The target is a plasmid stabilization system protein from Lactobacillaceae.

Target sequence: MYEIRYSASFQRSLEKIISDWQLKLNLSTETIKRFVSSIYQSMEDLKRYPYLATDVAAIYGFNQPTYRVVIGSSYAFFYRVNEDKNRIEIGSLFNTNQMKVSF

Starting nanobody, numbered sequentially along its chain: QWQLVESGGGLVQAGGSLRLSCTASGFTFGIFIIGWYRQTAGNEREWVAFILFGTLTIYADSVEGRFTISRDNAKNTVYLQMNSLKPEDTAVYYCAADVLLPGEDWFTTYWGQGTPVTVSS

Here is the predicted structure of the unmutated complex.
């Protein structure tokens, strides 16, 4: 099984989304916990099936294979597979309506 | 260097309770995630419960409703309250923290020594 490793960009984007939800949308703590839990469940699934998703590098302008997992109806995170280190590297979390997103 | 020290493991009968503690020292950098994994012989460690950003608690499906993670910032300690224990909860429990060092783009996981928990039927 692959090891999950988090990027600083993942932490920053998750923190921003949670902050926006609390301040701008007044979403409940329970709703936020369910969202975060679904992200980590998806990461557990990636340990078994890292290549079920399609390579989206060309769509987003990345220079290496990059995959996307959709969370709920509106969010996604990027990941990459480091085969040499047997790792799944988690990139930014973003709203799927965004046109320009970095890893 | 970061140090995580666990305590509270032991032998307990099914249906019983245990409280694990994890005391952190030497932490001068940001902790993204702190919490608990467990490991049975011959298997990889599996996550149990985490605190993210110091406030958000998440649980694996197998323990939700029975286990509660909490922290005491004054003591720099994280607790795992384990209730309604089952024989399948038998494992070595590890405290873990994901830490971003200055100038790095990737978190590094620091591990405690592990504390054994045995749940007898």
């Amino acid at each position: 099984m692959y090891e999950i490793r988090y990027s600083a960009s993942f932490q920053r984007s998750l923190e921003k989304i949670i902050s926006d939800w609390q301040l701008k949308l007044n979403l409940s703590t329970e709703t936020i916990k369910r969202f975060v839990s679904s992200i980590y469940q998806s990461m557990e699934d990636l340990k078994r099936y890292p290549y079920l998703a399609t390579d989206v590098a060309a769509i987003y302008g990345f220079n290496q294979p990059t995959y996307r997992v959709v969370i709920g109806s509106s969010y996604a995170f990027f990941y990459r597979v480091n085969e040499d280190k047997n790792r799944i590297e988690i990139g930014s979390l973003f709203n799927t309506n965004q046109m320009k997103v970095s890893f | 260097q970061w140090q995580l020290v666990e305590s509270g493991g032991g032998l307990v009968q099914a249906g019983g309770s245990l409280r694990l503690s994890c005391t952190a020292s030497g932490f001068t950098f940001g902790i993204f995630i702190i919490g608990w994994y467990r490991q049975t012989a011959g298997n990889e460690r599996e996550w149990v419960a985490f605190i993210l950003f110091g406030t958000l608690t998440i649980y694996a499906d197998s323990v939700e409703g029975r286990f509660t993670i909490s922290r005491d910032n004054a003591k720099n300690t994280v607790y795992l309250q384990m209730n309604s224990l089952k024989p399948e909860d038998t494992a070595v429990y590890y405290c873990a923290a994901d830490v971003l060092l200055p100038g790095e783009d990737w978190f590094t996981t620091y591990w405690g020594q592990g504390t054994p928990v045995t749940v007898s039927s």

Every structure and every effect described here comes from computational prediction rather than measurement.

Q: Binder residues I33 in CDR1 and L52 in CDR2 both rest against target Y40, and I33 also meets target Y6. Would the I33M, L52N mutant be a stronger or a weaker candidate for binding?

A: Far weaker, by prediction, so the starting design remains the incumbent, the best so far. The mutant cannot be placed reliably. Polar asparagine may suit this hydrophobic spot poorly, but either edit could be responsible.

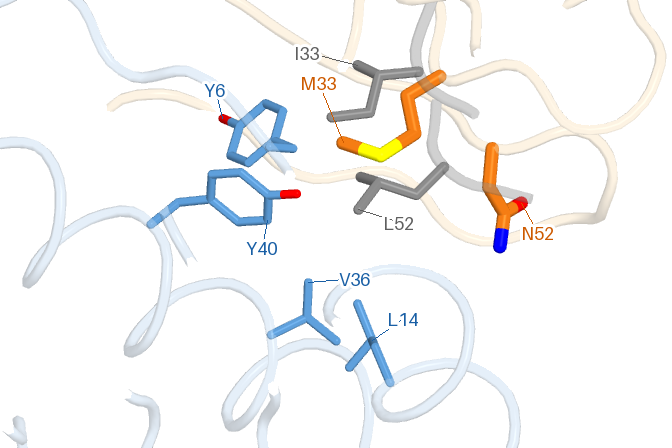
I33M and L52N laid onto the earlier pose, with old side chains gray, new ones orange, and target Y6, L14, V36 and Y40 blue. In every panel, a dashed line is a polar contact in that particular model; the discussion ignores those that don't recur across predictions.

Q: Binder T57 in CDR2 hydrogen-bonds to target K33, and L100 in CDR3 lies against target A8. In which direction do T57W and L100K shift affinity?

A: Neither; predicted affinity is about the same, and the incumbent stays. W57 bonds to target K33 through its backbone, which may make the side chain replaceable, while K100 only grazes target A8. Elsewhere, binder I58 gains target K33, and some packing on target Y6, Y40 and E44 is lost.

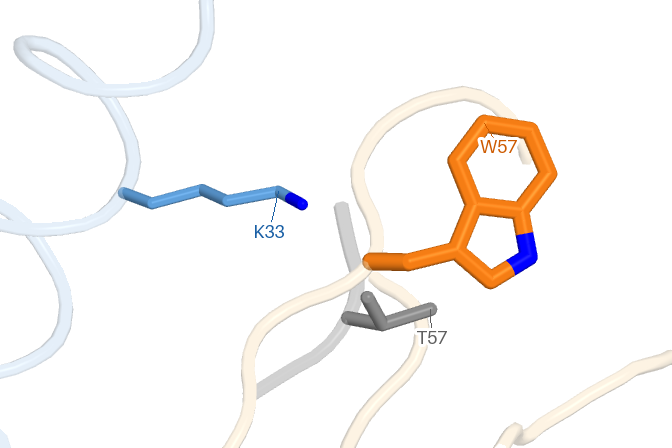
T57W beside target K33.

Q: Binder I33 touches the rings of target Y6 and Y40. With I33E, is binding tightened or loosened?

A: Neither, as modelled, and the edit is not kept. Glutamate loses Y6 but still lies against Y40 and hydrogen-bonds to it, so a polar contact plausibly offsets the lost hydrophobic one.

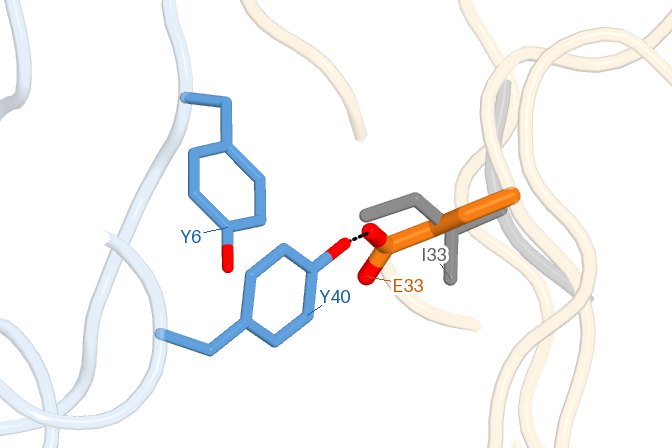
I33E with target Y6 and Y40.

Q: Binder I58 in CDR2 sits on V36, S37 and Y40 of a target helix. Does I58N weaken the interaction?

A: No, the computed interaction is essentially unaffected, and the incumbent stays. N58 retains only S37, and binder L52 and F107 each lose a contact. Binder F50 now reaches target V36, perhaps compensating.

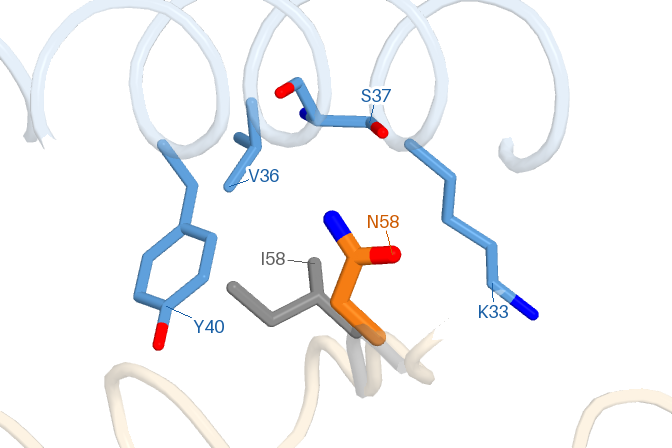
I58N with target K33, V36, S37 and Y40.

Q: Binder F32 in CDR1 nestles among target Y6, F10, Q11 and L14, and D98 in CDR3 touches target Y6. Would F32Y with D98T make a stronger or a weaker candidate?

A: A much weaker one, the prediction says, and both edits are dropped. No dependable pose emerges. The added hydroxyl may be hard to bury, or threonine may disturb CDR3; the two effects cannot be separated.

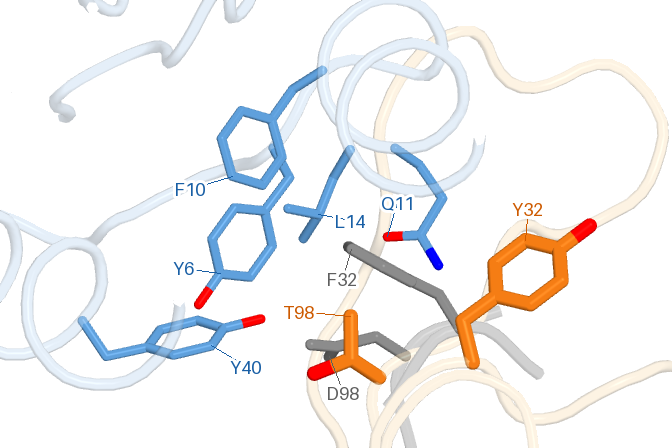
F32Y and D98T with target Y6, F10, Q11, L14 and Y40.

Q: Binder L52 contacts target Y40, and binder L100 contacts target A8. Which way do L52F and L100Y move affinity?

A: Sharply downward, as computed, so both leucines stay. The binding geometry becomes uncertain. One or both aromatic rings may be too bulky for the space a leucine fills.

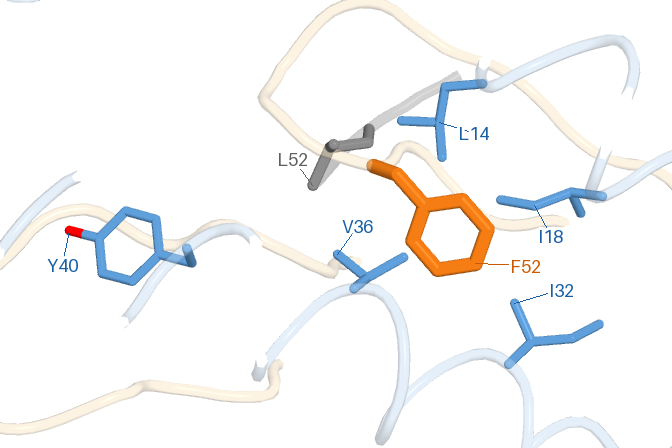
L52F with target L14, I18, I32, V36 and Y40.

Q: Binder F32 meets target Y6, F10, Q11 and L14, while W106 in CDR3 covers target R5, Y6, S7 and E89. With F32L and W106L, is binding tightened or loosened?

A: Loosened, by prediction, and the incumbent holds. The nanobody docks differently, with L32 on target Y40 and L106 on target R34. Shrinking two aromatics at once may leave too little to anchor the original pose.

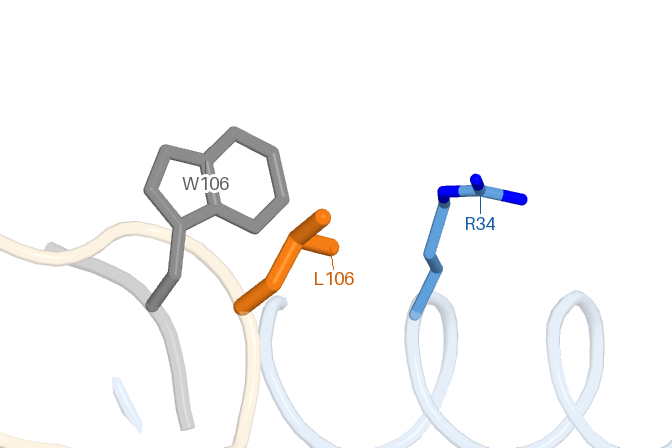
W106L near target R34, with the earlier binder laid onto the mutant's pose.

Q: Binder T109 in CDR3 has no lasting contact with the target. Does T109R weaken the interaction?

A: No, the modelled interaction tightens, and this mutant becomes the incumbent. R109 hydrogen-bonds to target Y6, and binder I58 picks up target K33. Arginine's length probably carries its hydrogen-bond donors across a gap that threonine cannot span.

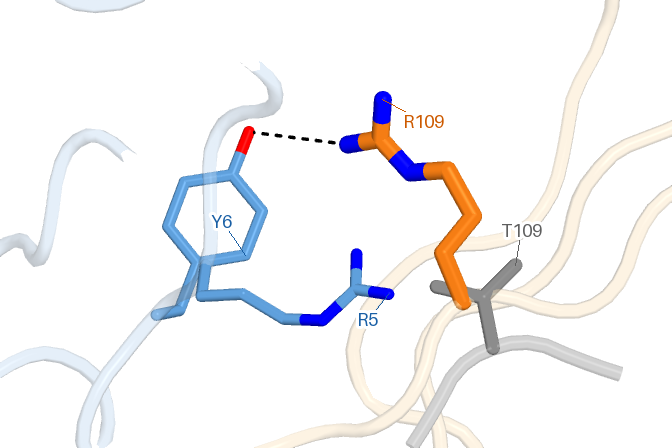
T109R with target R5 and Y6.

Q: Binder T57 hydrogen-bonds to target K33, and I58 now lies on target K33, V36 and Y40. In which direction do T57P and I58V shift affinity?

A: Downward; predicted affinity drops, and neither edit is kept. P57 merely brushes K33, while V58 touches V36 and S37 of the target. Binder F50 and L52 gain contacts, but binder L56 leaves target I32 and V36. Proline, rigid and lacking a backbone NH, may reshape the loop, though the shorter valine could contribute.

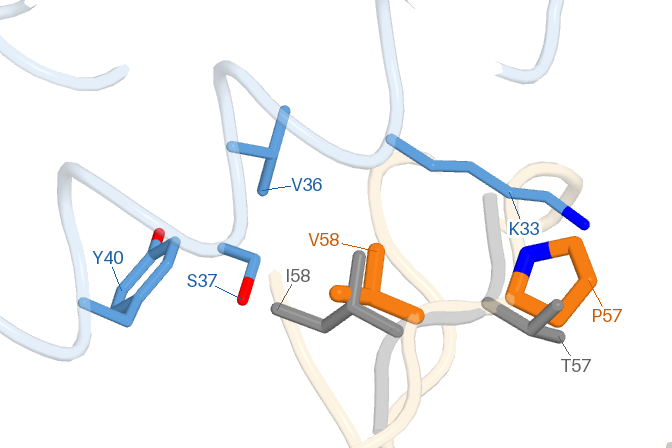
T57P and I58V with target K33, V36, S37 and Y40.

Q: Binder D98 touches target Y6, and W106 spreads over target R5, Y6, S7, E89 and F103. Would D98E with W106L make a stronger or a weaker candidate?

A: Stronger, as predicted, and both edits join R109 in the incumbent. E98 still meets Y6, L106 keeps only S7 and E89, and binder R109 gains a hydrogen bond to the backbone of target I4. CDR3 may settle better along the target strand, though neither edit can be credited alone.

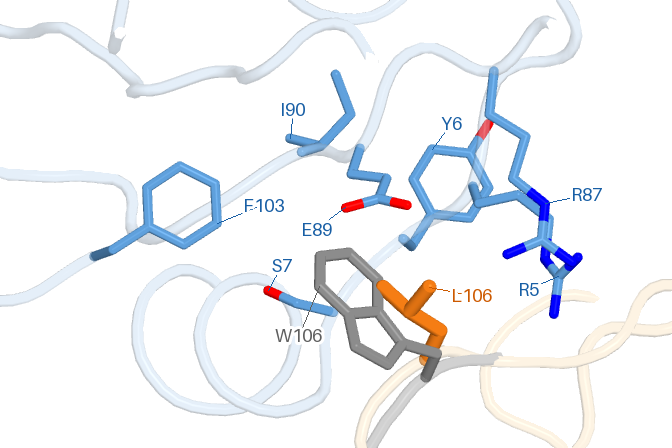
W106L with target R5, Y6, S7, E89 and F103.

Q: Binder F32 contacts target Y6, F10, Q11 and L14, and L106 contacts target S7 and E89. With F32W and L106I, is binding tightened or loosened?

A: Tightened, in the model, and both edits are carried forward. W32 holds Y6, F10 and Q11 but not L14, while I106 adds target R5 and Y6. The broader indole may suit the aromatic patch, and isoleucine's branching may fit the strand; their shares are unknown.

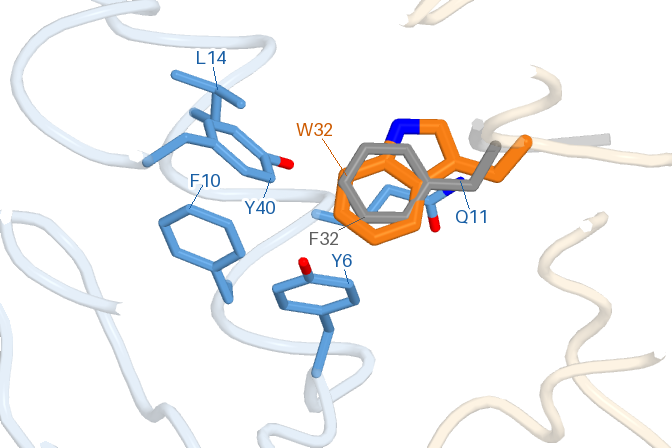
F32W with target Y6, F10, Q11, L14 and Y40.

Q: In CDR2, binder F53 leans on target Q11, L14 and E15, and I58 on target V36, S37 and Y40. Do F53I and I58T weaken the interaction?

A: Yes, the predicted interaction weakens greatly, and the incumbent stands. I53 touches target E15 and I18. T58 keeps V36 and Y40 and hydrogen-bonds to S37, and binder W32 bonds to target E15. However, binder I33 loses target Y6 and Y40, and binder L56 loses target V36. The new hydrogen bonds apparently cannot repay the lost packing.

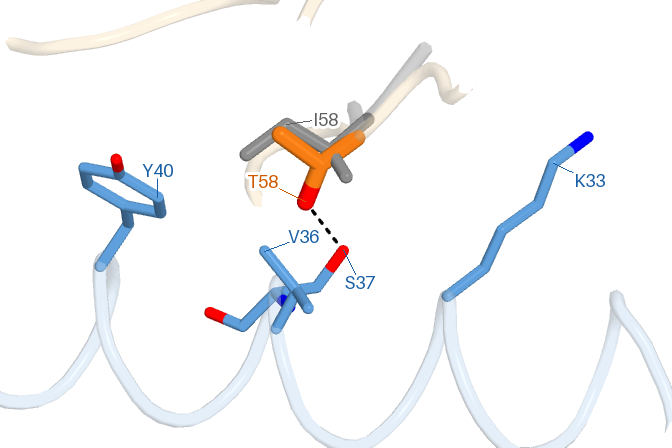
I58T with target K33, V36, S37 and Y40.

Q: Binder W32 rests on target Y6, F10 and Q11, and I58 on target V36, S37 and Y40. Which way do W32F and I58V move affinity?

A: Downward, by computation, so neither is adopted. F32 regains target L14, but V58 reaches only V36. Both side chains shrink, so less buried surface at either site could explain the drop.

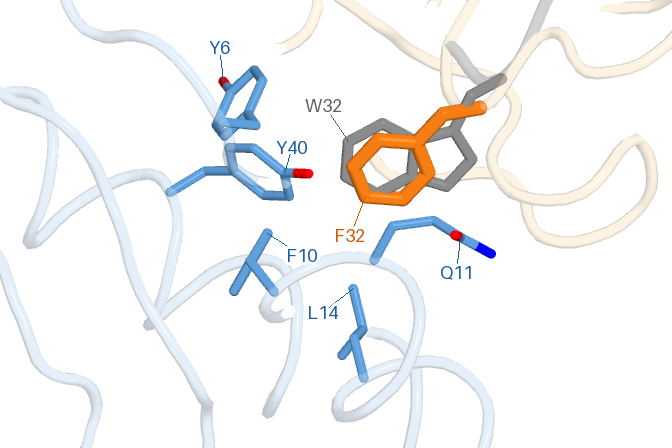
W32F with target Y6, F10, Q11, L14 and Y40.

Q: Binder E98 touches target Y6. Also in CDR3, F107 pairs backbone to backbone with that tyrosine and lies against target Y6, S7 and Q11. Would E98R with F107L make a stronger or a weaker candidate?

A: Far weaker, as modelled, and the incumbent is unchanged. There is no trustworthy pose to inspect. Reversing a charge might unsettle CDR3, as might removing the ring beside its backbone pairing.

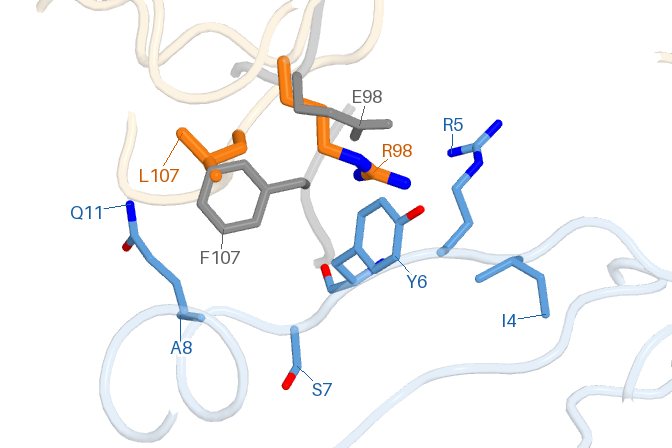
E98R and F107L laid onto the earlier pose, with target R5, Y6, S7 and Q11.

Q: Binder W32 and F107 share target Y6 and Q11, and also touch target F10 and S7 respectively. In which direction do W32F and F107Q shift affinity?

A: Steeply downward, by prediction, and both are discarded. No clear docking arrangement emerges. Since earlier designs dock with F32, suspicion falls more on replacing the ring at 107 with polar glutamine, although that edit is not tested alone.

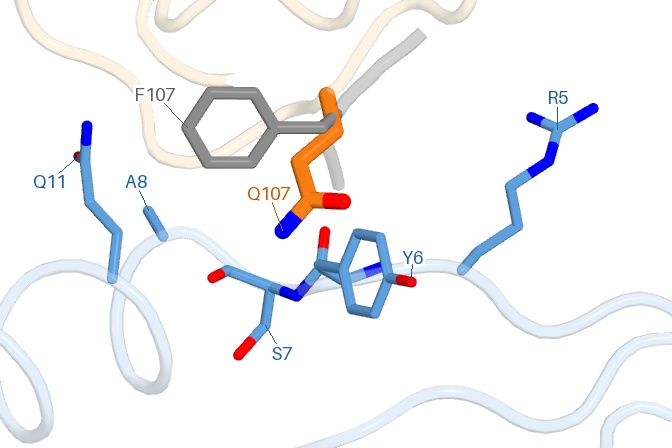
F107Q laid onto the earlier pose, with target R5, Y6, S7, A8 and Q11.

Q: The indole of binder W32 covers target Y6, F10 and Q11. With W32A alone, is binding tightened or loosened?

A: Greatly loosened, as computed, so tryptophan stays. A32 scarcely reaches Q11. Binder F53 gains target I18, but I33 comes off target Y6 and Y40, and L56 off target V36. The large ring seems both to fill its own site and to help seat other binder residues.

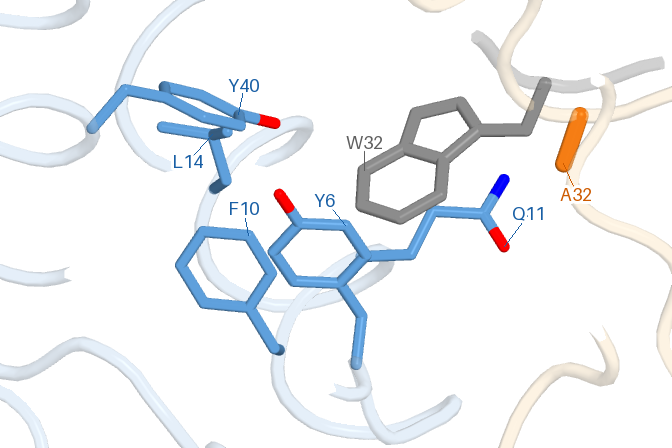
W32A with target Y6, F10, Q11, L14 and Y40.

Q: Binder E98 and F107 both meet target Y6, with F107 also on target S7 and Q11. Do E98L and F107Q weaken the interaction?

A: Yes, the expected weakening is large, and the incumbent remains. The mutant has no reliable placement. Loss of the F107 ring is again a plausible cause, but removing the charge at 98 may matter too.

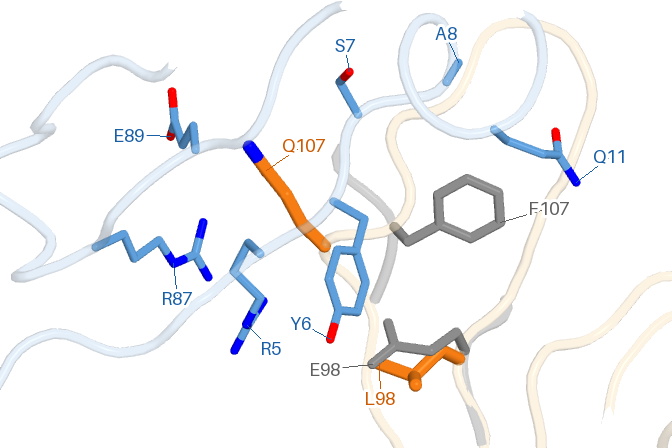
E98L and F107Q laid onto the earlier pose, with target R5, Y6, S7, Q11 and E89.

Q: Binder W32 sits against target Y6, F10 and Q11. Would W32S make a stronger or a weaker candidate?

A: Weaker, by prediction, and it is not kept. S32 makes no persistent contact, and binder I33, F53 and L56 change contacts just as they do with alanine. Lost bulk is again the likely cause; the contacts do not explain why serine costs less.

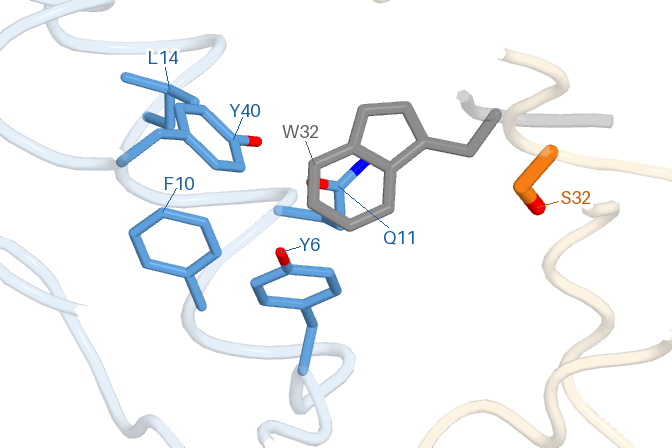
W32S with target Y6, F10, Q11, L14 and Y40.

Q: In CDR3, binder D105 shares a backbone hydrogen bond with target A8. Binder R109 forms a salt bridge with target E3 and bonds to the backbone of target I4, despite the like charge of target R5 nearby. Which way do D105G and R109W move affinity?

A: Far downward, as modelled, and the incumbent is retained. The complex has no well-defined pose. Tryptophan cannot form the salt bridge, and glycine may make the loop too flexible, so either could be at fault.

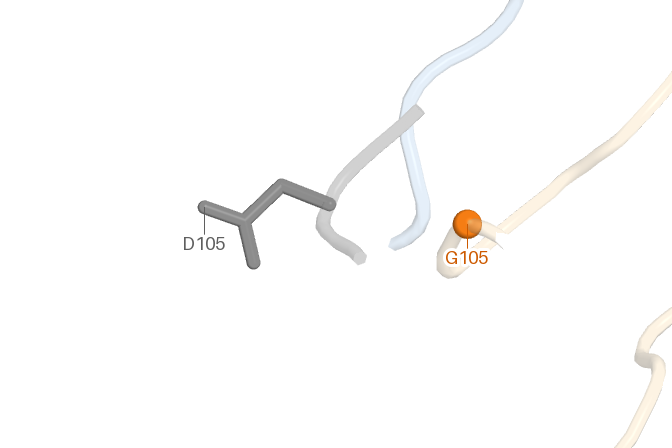
D105G laid onto the earlier pose, with no target residue near enough to be drawn.

The best design overall carries F32W, D98E, W106I and T109R, and is predicted to bind far better than the starting nanobody.

Final sequence: QWQLVESGGGLVQAGGSLRLSCTASGFTFGIWIIGWYRQTAGNEREWVAFILFGTLTIYADSVEGRFTISRDNAKNTVYLQMNSLKPEDTAVYYCAAEVLLPGEDIFTRYWGQGTPVTVSS

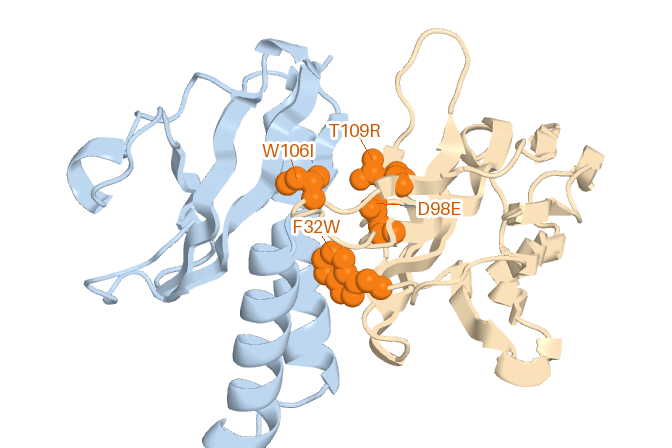
The whole final complex, with the target pale blue, the binder pale orange, and side chains that differ from the start as orange spheres.

The predictions favor a binder that surrounds target Y6, runs CDR3 along that strand, and covers the neighboring helices with hydrophobic side chains. The clearest preference is a large aromatic at binder position 32, against target Y6, F10 and Q11. Tryptophan is in the best design and phenylalanine also fits, while alanine and serine each lower predicted affinity. Tyrosine appears only in a poorly performing pair.

In CDR3, the predictions favor arginine at 109, within reach of target E3 and I4, and keeping the backbone bonds from binder 105 and 107 to target A8 and Y6. Phenylalanine is the safest choice at 107, since every mutant replacing it fares far worse, though always with a second edit. Glutamate at 98 and isoleucine at 106 are likewise supported only through paired edits.

Along the target helices, the predictions favor retaining binder L52 against target Y40, F53 against target L14, and L56 and I58 against target V36. There is some latitude, as I33E, I58N and the T57W, L100K pair are each neutral in the starting design. Proline at 57 and valine or threonine at 58 occur only in pairs predicted to bind more weakly. Above all, the predictions argue against stripping the rings from binder 32, 53 or 107, or giving up broad hydrophobic packing for a few extra hydrogen bonds.